Target, a putative zinc- or iron-chelating domain-containing protein from Marinilabiliaceae: MKEHIKKVTKHVLDNQSAIDSALKMFPSCCKIGCAYCCIQPIEIVNIEELLISEFIRSKMSKENYAKVRLNIANWAEYFNDNYDDTGLMEVVNREFRELIDKDRIACPFLIENKCSIYPVRPLACRAHIMFDSPDLCRMDGLREAPPEVKNLRNFVFTNLTSIRDTTLRYLPVELELPRIFKPHRIRKLS

Starting design, a 64-residue minibinder: MFTKDQRKKLLYVIMEVMEELFEQFVKYFPDDDDDDGDGDDFRRRLSRMWRIAEQKLKELIKLL

Backbone model:
């Protein structure tokens, strides 16, 4: 069990690094401070929870921690009030994504237009790279990455979720962060 | 603005990265028969997923 988790964690880190290294070779419009796509729920693998939790514990400022804690509570409340649980939880449906965009419900880690967990940002965020104008992201926050980048993302996620005890989760849902608020009502995720 | 040549280079870099990541994946998680007894099925699924992803990239290359 413990040895298995170490192997999966190493593999996740290697995938994160490989994606970044490959995509940084090309000129993109994406840079820190651009957050138009940070208005949508983000799929992560459960191992990424451990990476994010450790970063929050060891690196995040008290000020950002307080803001993230409030943002997660608000996000969880919004999710519980608006998500129809008749569908599969591992797939956040298009209708909910459109509600988030309409209501401008940003990722809880977005603080003053910057990702507060940028060094440990998930695979999905690393693989969401655009090579044209950020204005297109401003006009459509739900637009997809180019097909070749999306294919890389899907390949990585498919491989990772085929590994024993590796599952998809939604950021910030079910993070084992030092429970930033009382246990939230998102019980239908499993 | 992303040129046609830059996009083609991106496709080949992505294919190379996917191939490298797949080889690492197989190395880290070899066909181990004492997990739950279906190690052959696991490896076959991985090989199929790789072939599907590779085929999608080859199709994108033809469109360029």
């Amino acid at each position: 069990m413990k040895e298995h988790i170490k192997k999966v964690t190493k593999h996740v880190l290697d995938n994160q690094s490989a994606i970044d290294s490959a995509l940084k070779m090309f000129p993109s419009c994406c840079k820190i401070g651009c957050a138009y796509c940070c208005i949508q729920p983000i799929e992560i693998v459960n191992i990424e929870e451990l990476l994010i939790s450790e970063f929050i514990r060891s690196k995040m400022s008290k000020e950002n921690y307080a803001k993230v804690r409030l943002n997660i509570a608000n996000w969880a409340e919004y999710f519980n009030d608006n998500y129809d649980d008749t569908g599969l939880m591992e797939v956040v449906n298009r209708e909910f994504r459109e509600l988030i965009d309409k209501d401008r419900i940003a990722c809880p880690f977005l603080i003053e237009n910057k990702c507060s967990i940028y060094p440990v940002r998930p695979l999905a965020c690393r693989a969401h790279i655009m090579f044209d104008s950020p204005d297109l992201c401003r006009m459509d926050g739900l637009r997809e990455a180019p097909p070749e980048v999306k294919n890389l993302r899907n390949f990585v996620f498919t491989n990772l979720t085929s590994i024993r005890d590796t599952t998809l989760r939604y950021l910030p849902v079910e993070l084992e962060l030092p429970r930033i608020f009382k246990p939230h009502r998102i019980r239908k995720l499993s | 603005m992303f040129t046609k040549d830059q996009r083609k280079k991106l496709l080949y870099v992505i294919m190379e990265v996917m191939e490298e990541l797949f080889e690492q994946f197989v190395k880290y998680f070899p066909d181990d028969d004492d997990d739950d007894g279906d190690g052959d099925d696991f490896r076959r699924r991985l090989s199929r997923m790789w072939r599907i992803a590779e085929q999608k990239l080859k199709e994108l290359i033809k469109l360029l």

The site was mostly helical, formed by target residues from H4 to P27 and from P147 to R164, together with F131. The binder's first helix ran from target F26 and F131, past E148, L152 and F155, to H11 and I163. Its second helix lay along the target between P147 and S162.

All structures and outcomes here were computed, with a predicted interface score rather than an assay deciding each comparison. Each design was made from the best so far, the incumbent, and compared with it. Changes always name binder residues.

## Design 1: Q24L

Q24L was expected to make little difference. In the first helix, glutamine only grazed target H11 and D14, and leucine did the same, so the added hydrophobic surface apparently had little to cover. The starting design remained the incumbent.

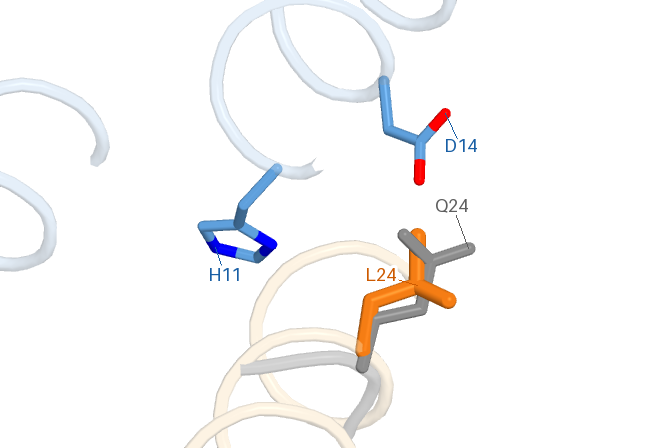
Q24L near target H11 and D14, with the old side chain gray, the new one orange and target residues blue. These views use one predicted model apiece and draw its polar contacts as dashes; some don't hold up in repeat predictions, and the text doesn't count them.

## Design 2: I14K

With I14K, the binder was far less likely to bind, by the model, and the change was dropped. I14 had nestled against target E148, V149 and L152 from the first helix, whereas the lysine variant could not be placed reliably. Burying a charge beside valine and leucine probably cost more than the nearby glutamate could repay.

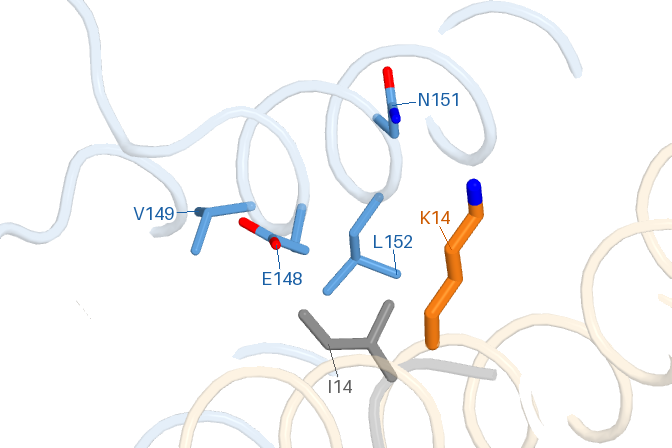
I14K with target E148, V149, N151 and L152.

## Design 3: L57F

L57F scored about level with the incumbent and was not kept. Leucine, in the second helix, had rested on target E148 and N151, but phenylalanine found no consistent partner. Binder M49 meanwhile reached target N159. The leucine's contacts seemed dispensable.

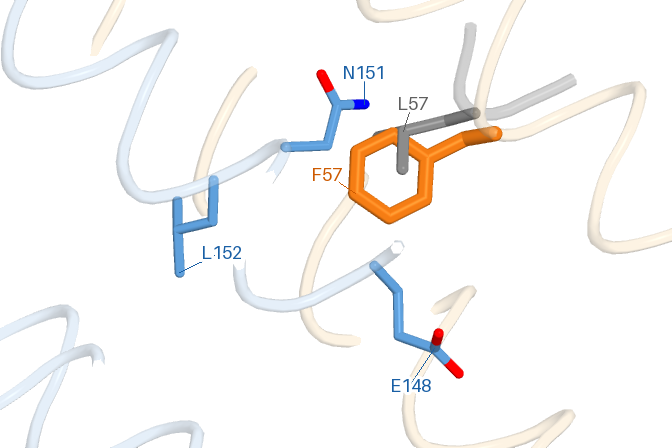
L57F beside target E148, N151 and L152.

## Design 4: V13F and L46M

Together, V13F and L46M were expected to hurt, and neither was retained. V13 had touched target A22, M25 and F26. Phenylalanine lost A22, and binder K9 lost target F26. In the second helix, M46 settled against target S162, which leucine had only brushed. The ring may have been too bulky for the valine's place, but neither change was tested alone.

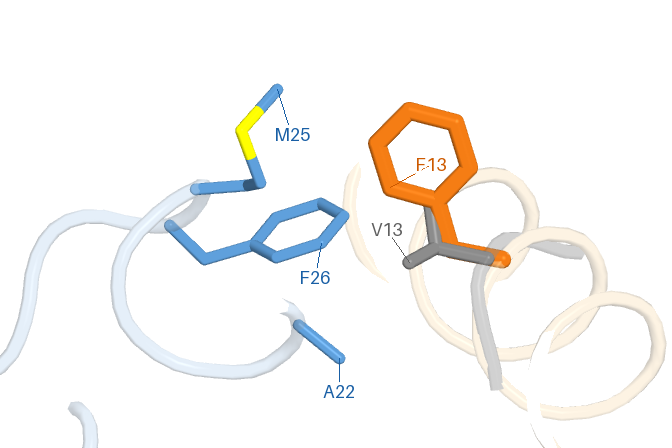
V13F with target A22, M25 and F26.

## Design 5: L21A and L46W

The design carrying L21A and L46W was inferior by the score and was set aside. L21, in the first helix, had lain against target N15 and A18. Alanine only skimmed H11, N15 and N159, and W46 made no lasting contact. Despite gains elsewhere, binder Y28 lost its hydrogen bond to target K10, and binder F25 left target H11. A gap at 21 or excess bulk at 46 could explain the result.

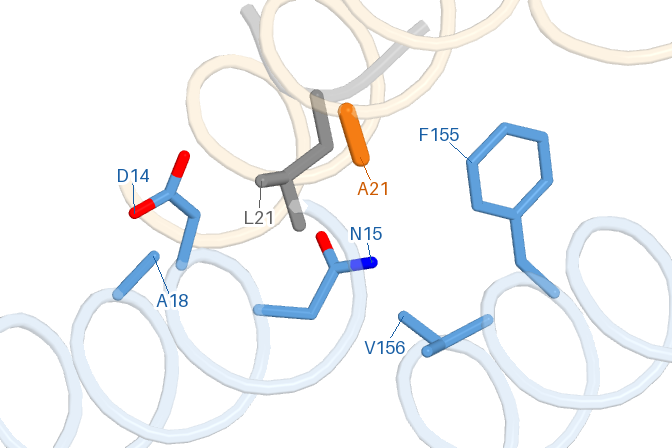
L21A among target D14, N15, A18, F155 and V156.

## Design 6: L21F and F22L

The model rated binding less likely with L21F and F22L, so the incumbent stood. F21 left target A18 but spread across H11, N15, F155, V156, N159 and L160, while L22 preserved the contact with F155. Binder F25 lost target N159, and Y28 again lost its bond to target K10. The larger ring may have displaced its neighbors, although F22L could also have contributed.

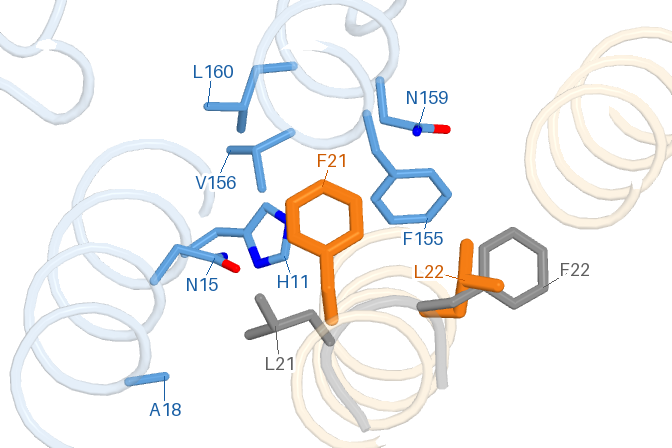
L21F and F22L with target H11, N15, A18, F155, V156, N159 and L160.

## Design 7: M49N

M49N was expected to help, and this design became the incumbent. Methionine, in the second helix, had leaned on target T158. Asparagine kept that contact and added a hydrogen bond to N159. Binder L46 also reached target N159, while F22 lost target F155. A short amide plausibly suited this polar patch better than a flexible hydrophobic chain.

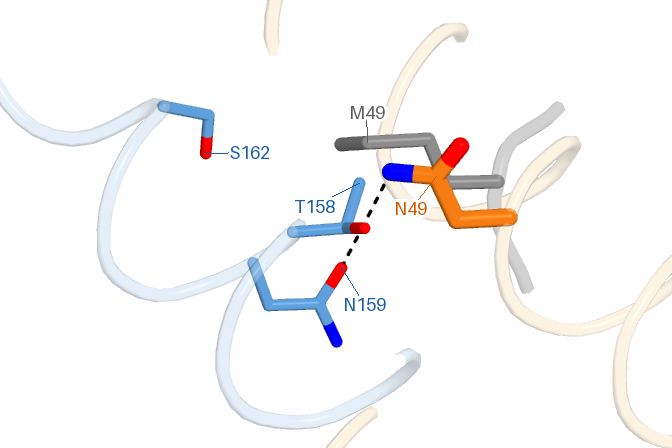
M49N beside target T158, N159 and S162.

## Design 8: L10V and L46I

Combining L10V with L46I left the prediction essentially unchanged, and both were discarded. The shorter V10, in the first helix, held target F26 and F131 but no longer reached E148. I46 met target N159 as leucine had. Binder I14 traded target L152 for L23, and V17 picked up target A18 and A22, so the helix seemed to accommodate the smaller side chain.

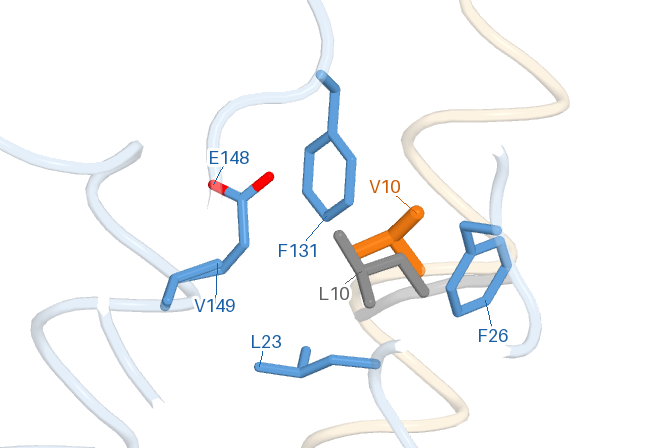
L10V with target L23, F26, F131, E148 and V149.

## Design 9: F25I

F25I proved superior by the score and joined M49N in the incumbent. Late in the first helix, phenylalanine had contacted target N159, L160 and I163. Isoleucine kept N159 and I163 and exchanged L160 for H11. Binder R45 also gained a hydrogen bond to the backbone of target S162. The compact, branched side chain may have let the binder seat more comfortably.

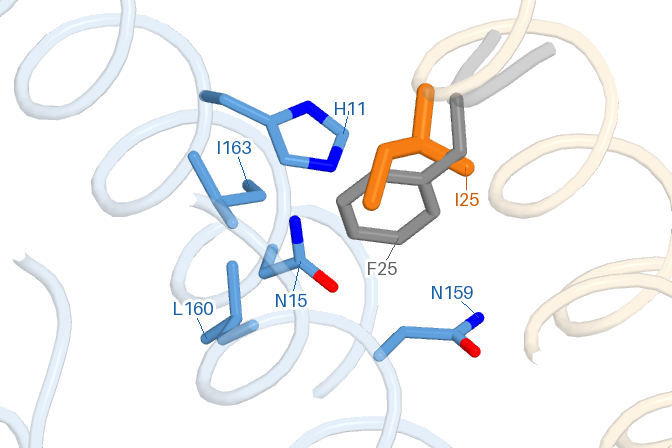
F25I among target H11, N15, N159, L160 and I163.

## Design 10: Q24Y and D35N

Q24Y with D35N was expected neither to help nor to hurt, and was not adopted. Y24 lay against target H11. In the binder's loop, D35 had been close to the like charge of target D165. Neutral N35 hydrogen-bonded to the backbone of target T161, S162, D165 and T166, and binder D33 formed salt bridges with target K7 and R164.

However, binder I25 and Y28 both lost target H11, and Y28 lost its bond to target D14. These losses may have offset the gains, or contacts from a flexible loop may have counted for little.

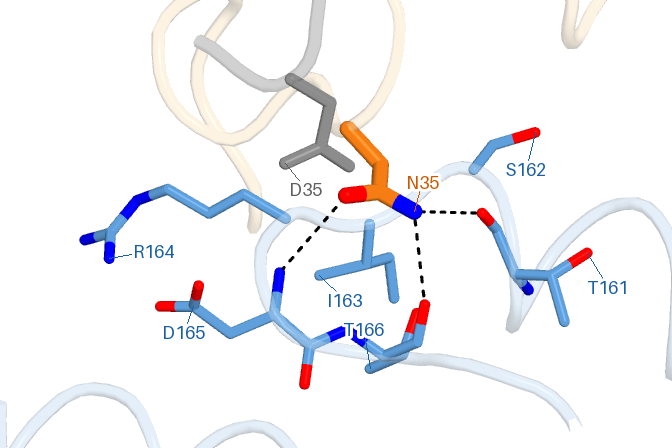
D35N beside target residues T161 through T166.

## Design 11: F2T

By the model, F2T left binding about as likely as before, and it was not carried forward. Phenylalanine, just ahead of the first helix, had touched target F26, P27 and F131, whereas threonine had no stable partner. This terminal aromatic contact apparently contributed little.

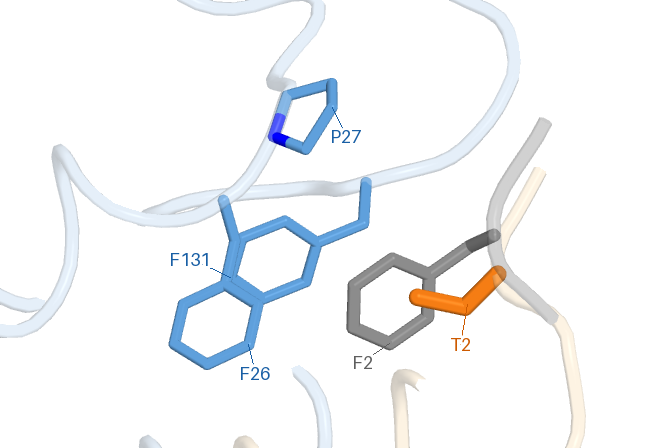
F2T near target F26, P27 and F131.

## Design 12: R48D

R48D made no real difference to the score, and the incumbent stayed. Neither side chain at this second-helix position engaged the target consistently, which probably explains why reversing the charge was tolerated.

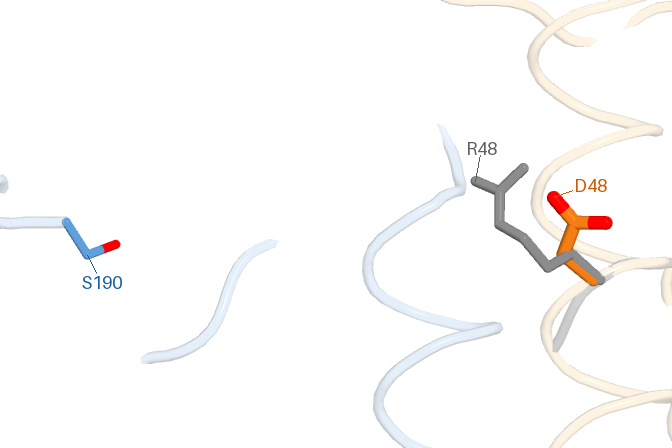
R48D shown with target S190.

## Design 13: F2Y and L11H

The pairing of F2Y and L11H came out roughly even and was not kept. Y2 retained target F131 but traded F26 and P27 for P146. The histidine at binder position 11 gave up leucine's contact with target E148. Nearby contacts shuffled, with binder L10 taking over target V149 from I14, and V17 taking over target L152 from M18. This end of the helix seemed to allow more than one arrangement.

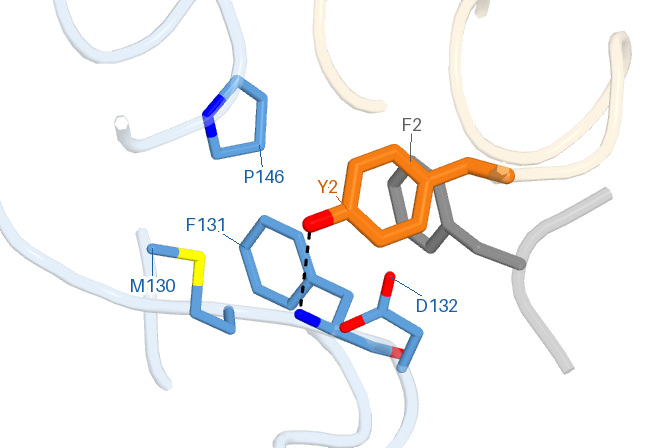
F2Y with target M130, F131, D132 and P146, the old binder overlaid on the new pose.

## Design 14: K9L

No appreciable effect was predicted for K9L, which was left out. Leucine lay against target F26 just as lysine had, while binder I14 lost target V149. Lysine's hydrocarbon stem may already have supplied what that ring needed.

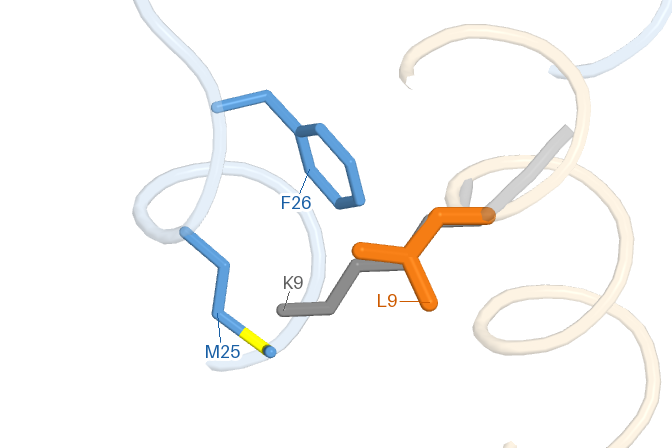
K9L beside target M25 and F26.

## Design 15: L21Y and A53R

L21Y and A53R together made the binder less likely to bind, by the model, and were rejected. Y21 left target A18, reached F155, V156 and N159, and hydrogen-bonded to H11 and the backbone of V156. In the second helix, R53 kept alanine's backbone bond to target N151 and its contact with F155, and added packing against N151 and N154. Binder V13 lost target M25, and M18 lost target L152.

Smaller and larger replacements for L21 had now all appeared in inferior designs. That suggested leucine's size fitted well, though each replacement came with a second change.

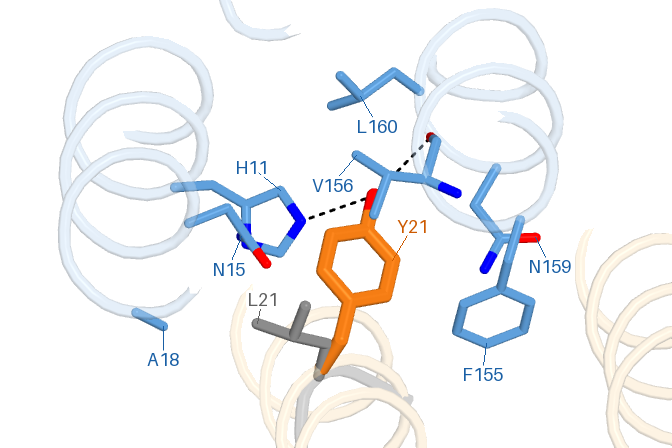
L21Y among target H11, N15, A18, F155, V156, N159 and L160.

## Design 16: M18Q and A53H

M18Q and A53H were jointly expected to help, and both entered the incumbent. Q18, midway along the first helix, kept methionine's contacts with target L152 and F155 and added a hydrogen bond to N151. H53 preserved the backbone bond to N151 and lay across N151, N154 and F155. A few contacts lapsed, including binder K56 with target N151.

Both side chains plausibly suited a patch where amides border an aromatic ring. Neither could be credited alone, and R53 had reached the same residues in an inferior design.

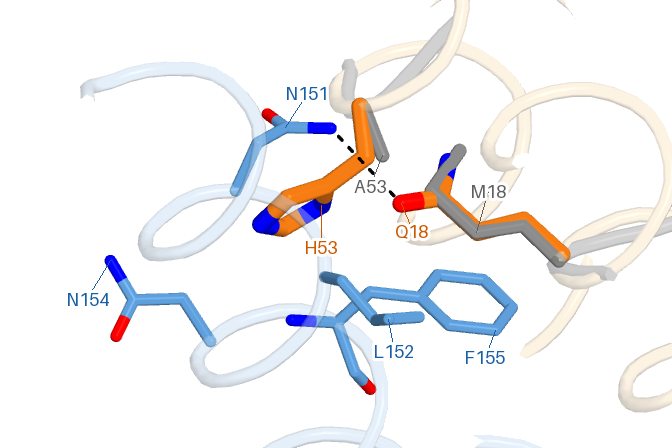
A53H and M18Q with target N151, L152, N154 and F155.

## Design 17: W50L and L60M

With W50L and L60M, the score stayed about where it was, so neither was adopted. In the second helix, L50 still touched target F155, and M60 covered P147 and E148 as leucine had. Binder Q18 lost target L152. The swaps seemed simply to reproduce the existing hydrophobic contacts.

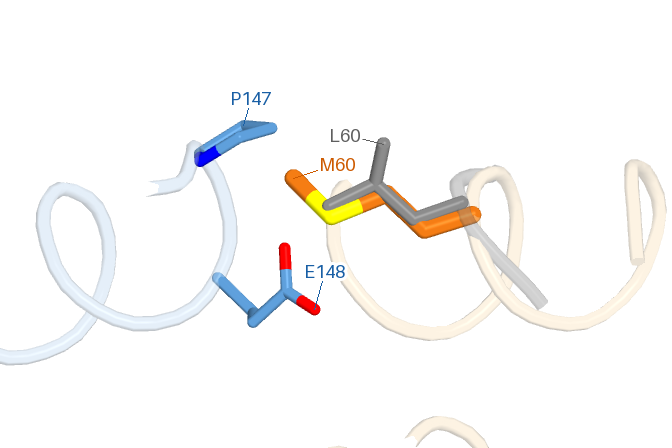
L60M beside target P147 and E148.

## Design 18: W50L

W50L alone was also predicted to be neutral, and the incumbent held. Leucine again replaced tryptophan against target F155, and binder Q18 again lost target L152, tying that shift to this change. The large indole did not appear necessary.

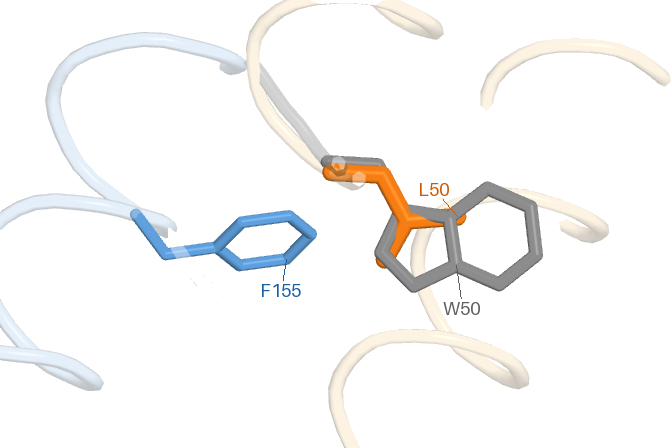
W50L next to target F155.

## What the predictions favor

The best design came from design 16 and carried M18Q, F25I, M49N and A53H. It was far superior to the start by the score, with a confidently predicted interface.

Final design: MFTKDQRKKLLYVIMEVQEELFEQIVKYFPDDDDDDGDGDDFRRRLSRNWRIHEQKLKELIKLL

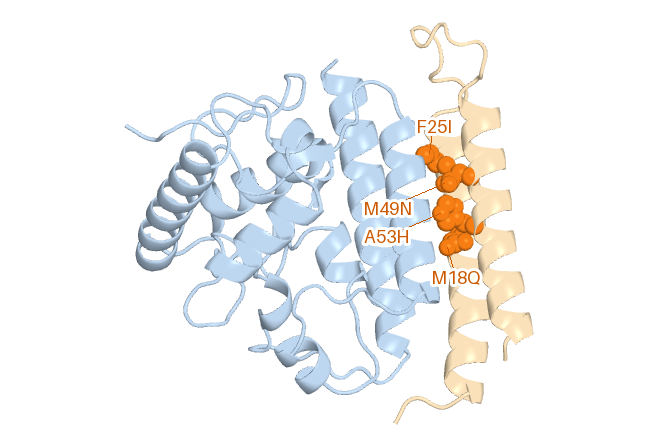
The final complex, with the target pale blue, the binder pale orange and side chains that differ from the start as orange spheres.

The predictions favor a first helix with moderately sized hydrophobic side chains. Isoleucine at binder position 14, against target L152, had strong support, as did isoleucine over phenylalanine at 25, against target H11, N159 and I163. Valine at 13 and leucine at 21 are worth keeping, on less direct evidence. Binder Y28 and F29 covered the target around K7 and H11, and binder R7 paired with target E148, but none of the three was varied.

Around target F155, the predictions favor polar side chains that also pack. These are asparagine at binder position 49, bonding to target N159 and the F155 backbone, and glutamine at 18 together with histidine at 53, around target N151 and N154. Binder positions 2, 9, 24, 48, 50 and 57 each tolerated a single substitution without predicted gain.

The model argues most strongly against lysine at 14, and more tentatively against aromatic rings at 13 and 21 or alanine at 21. Extra contacts alone were a poor guide, and additions are best judged by whether the neighboring residues keep their own hold on the target.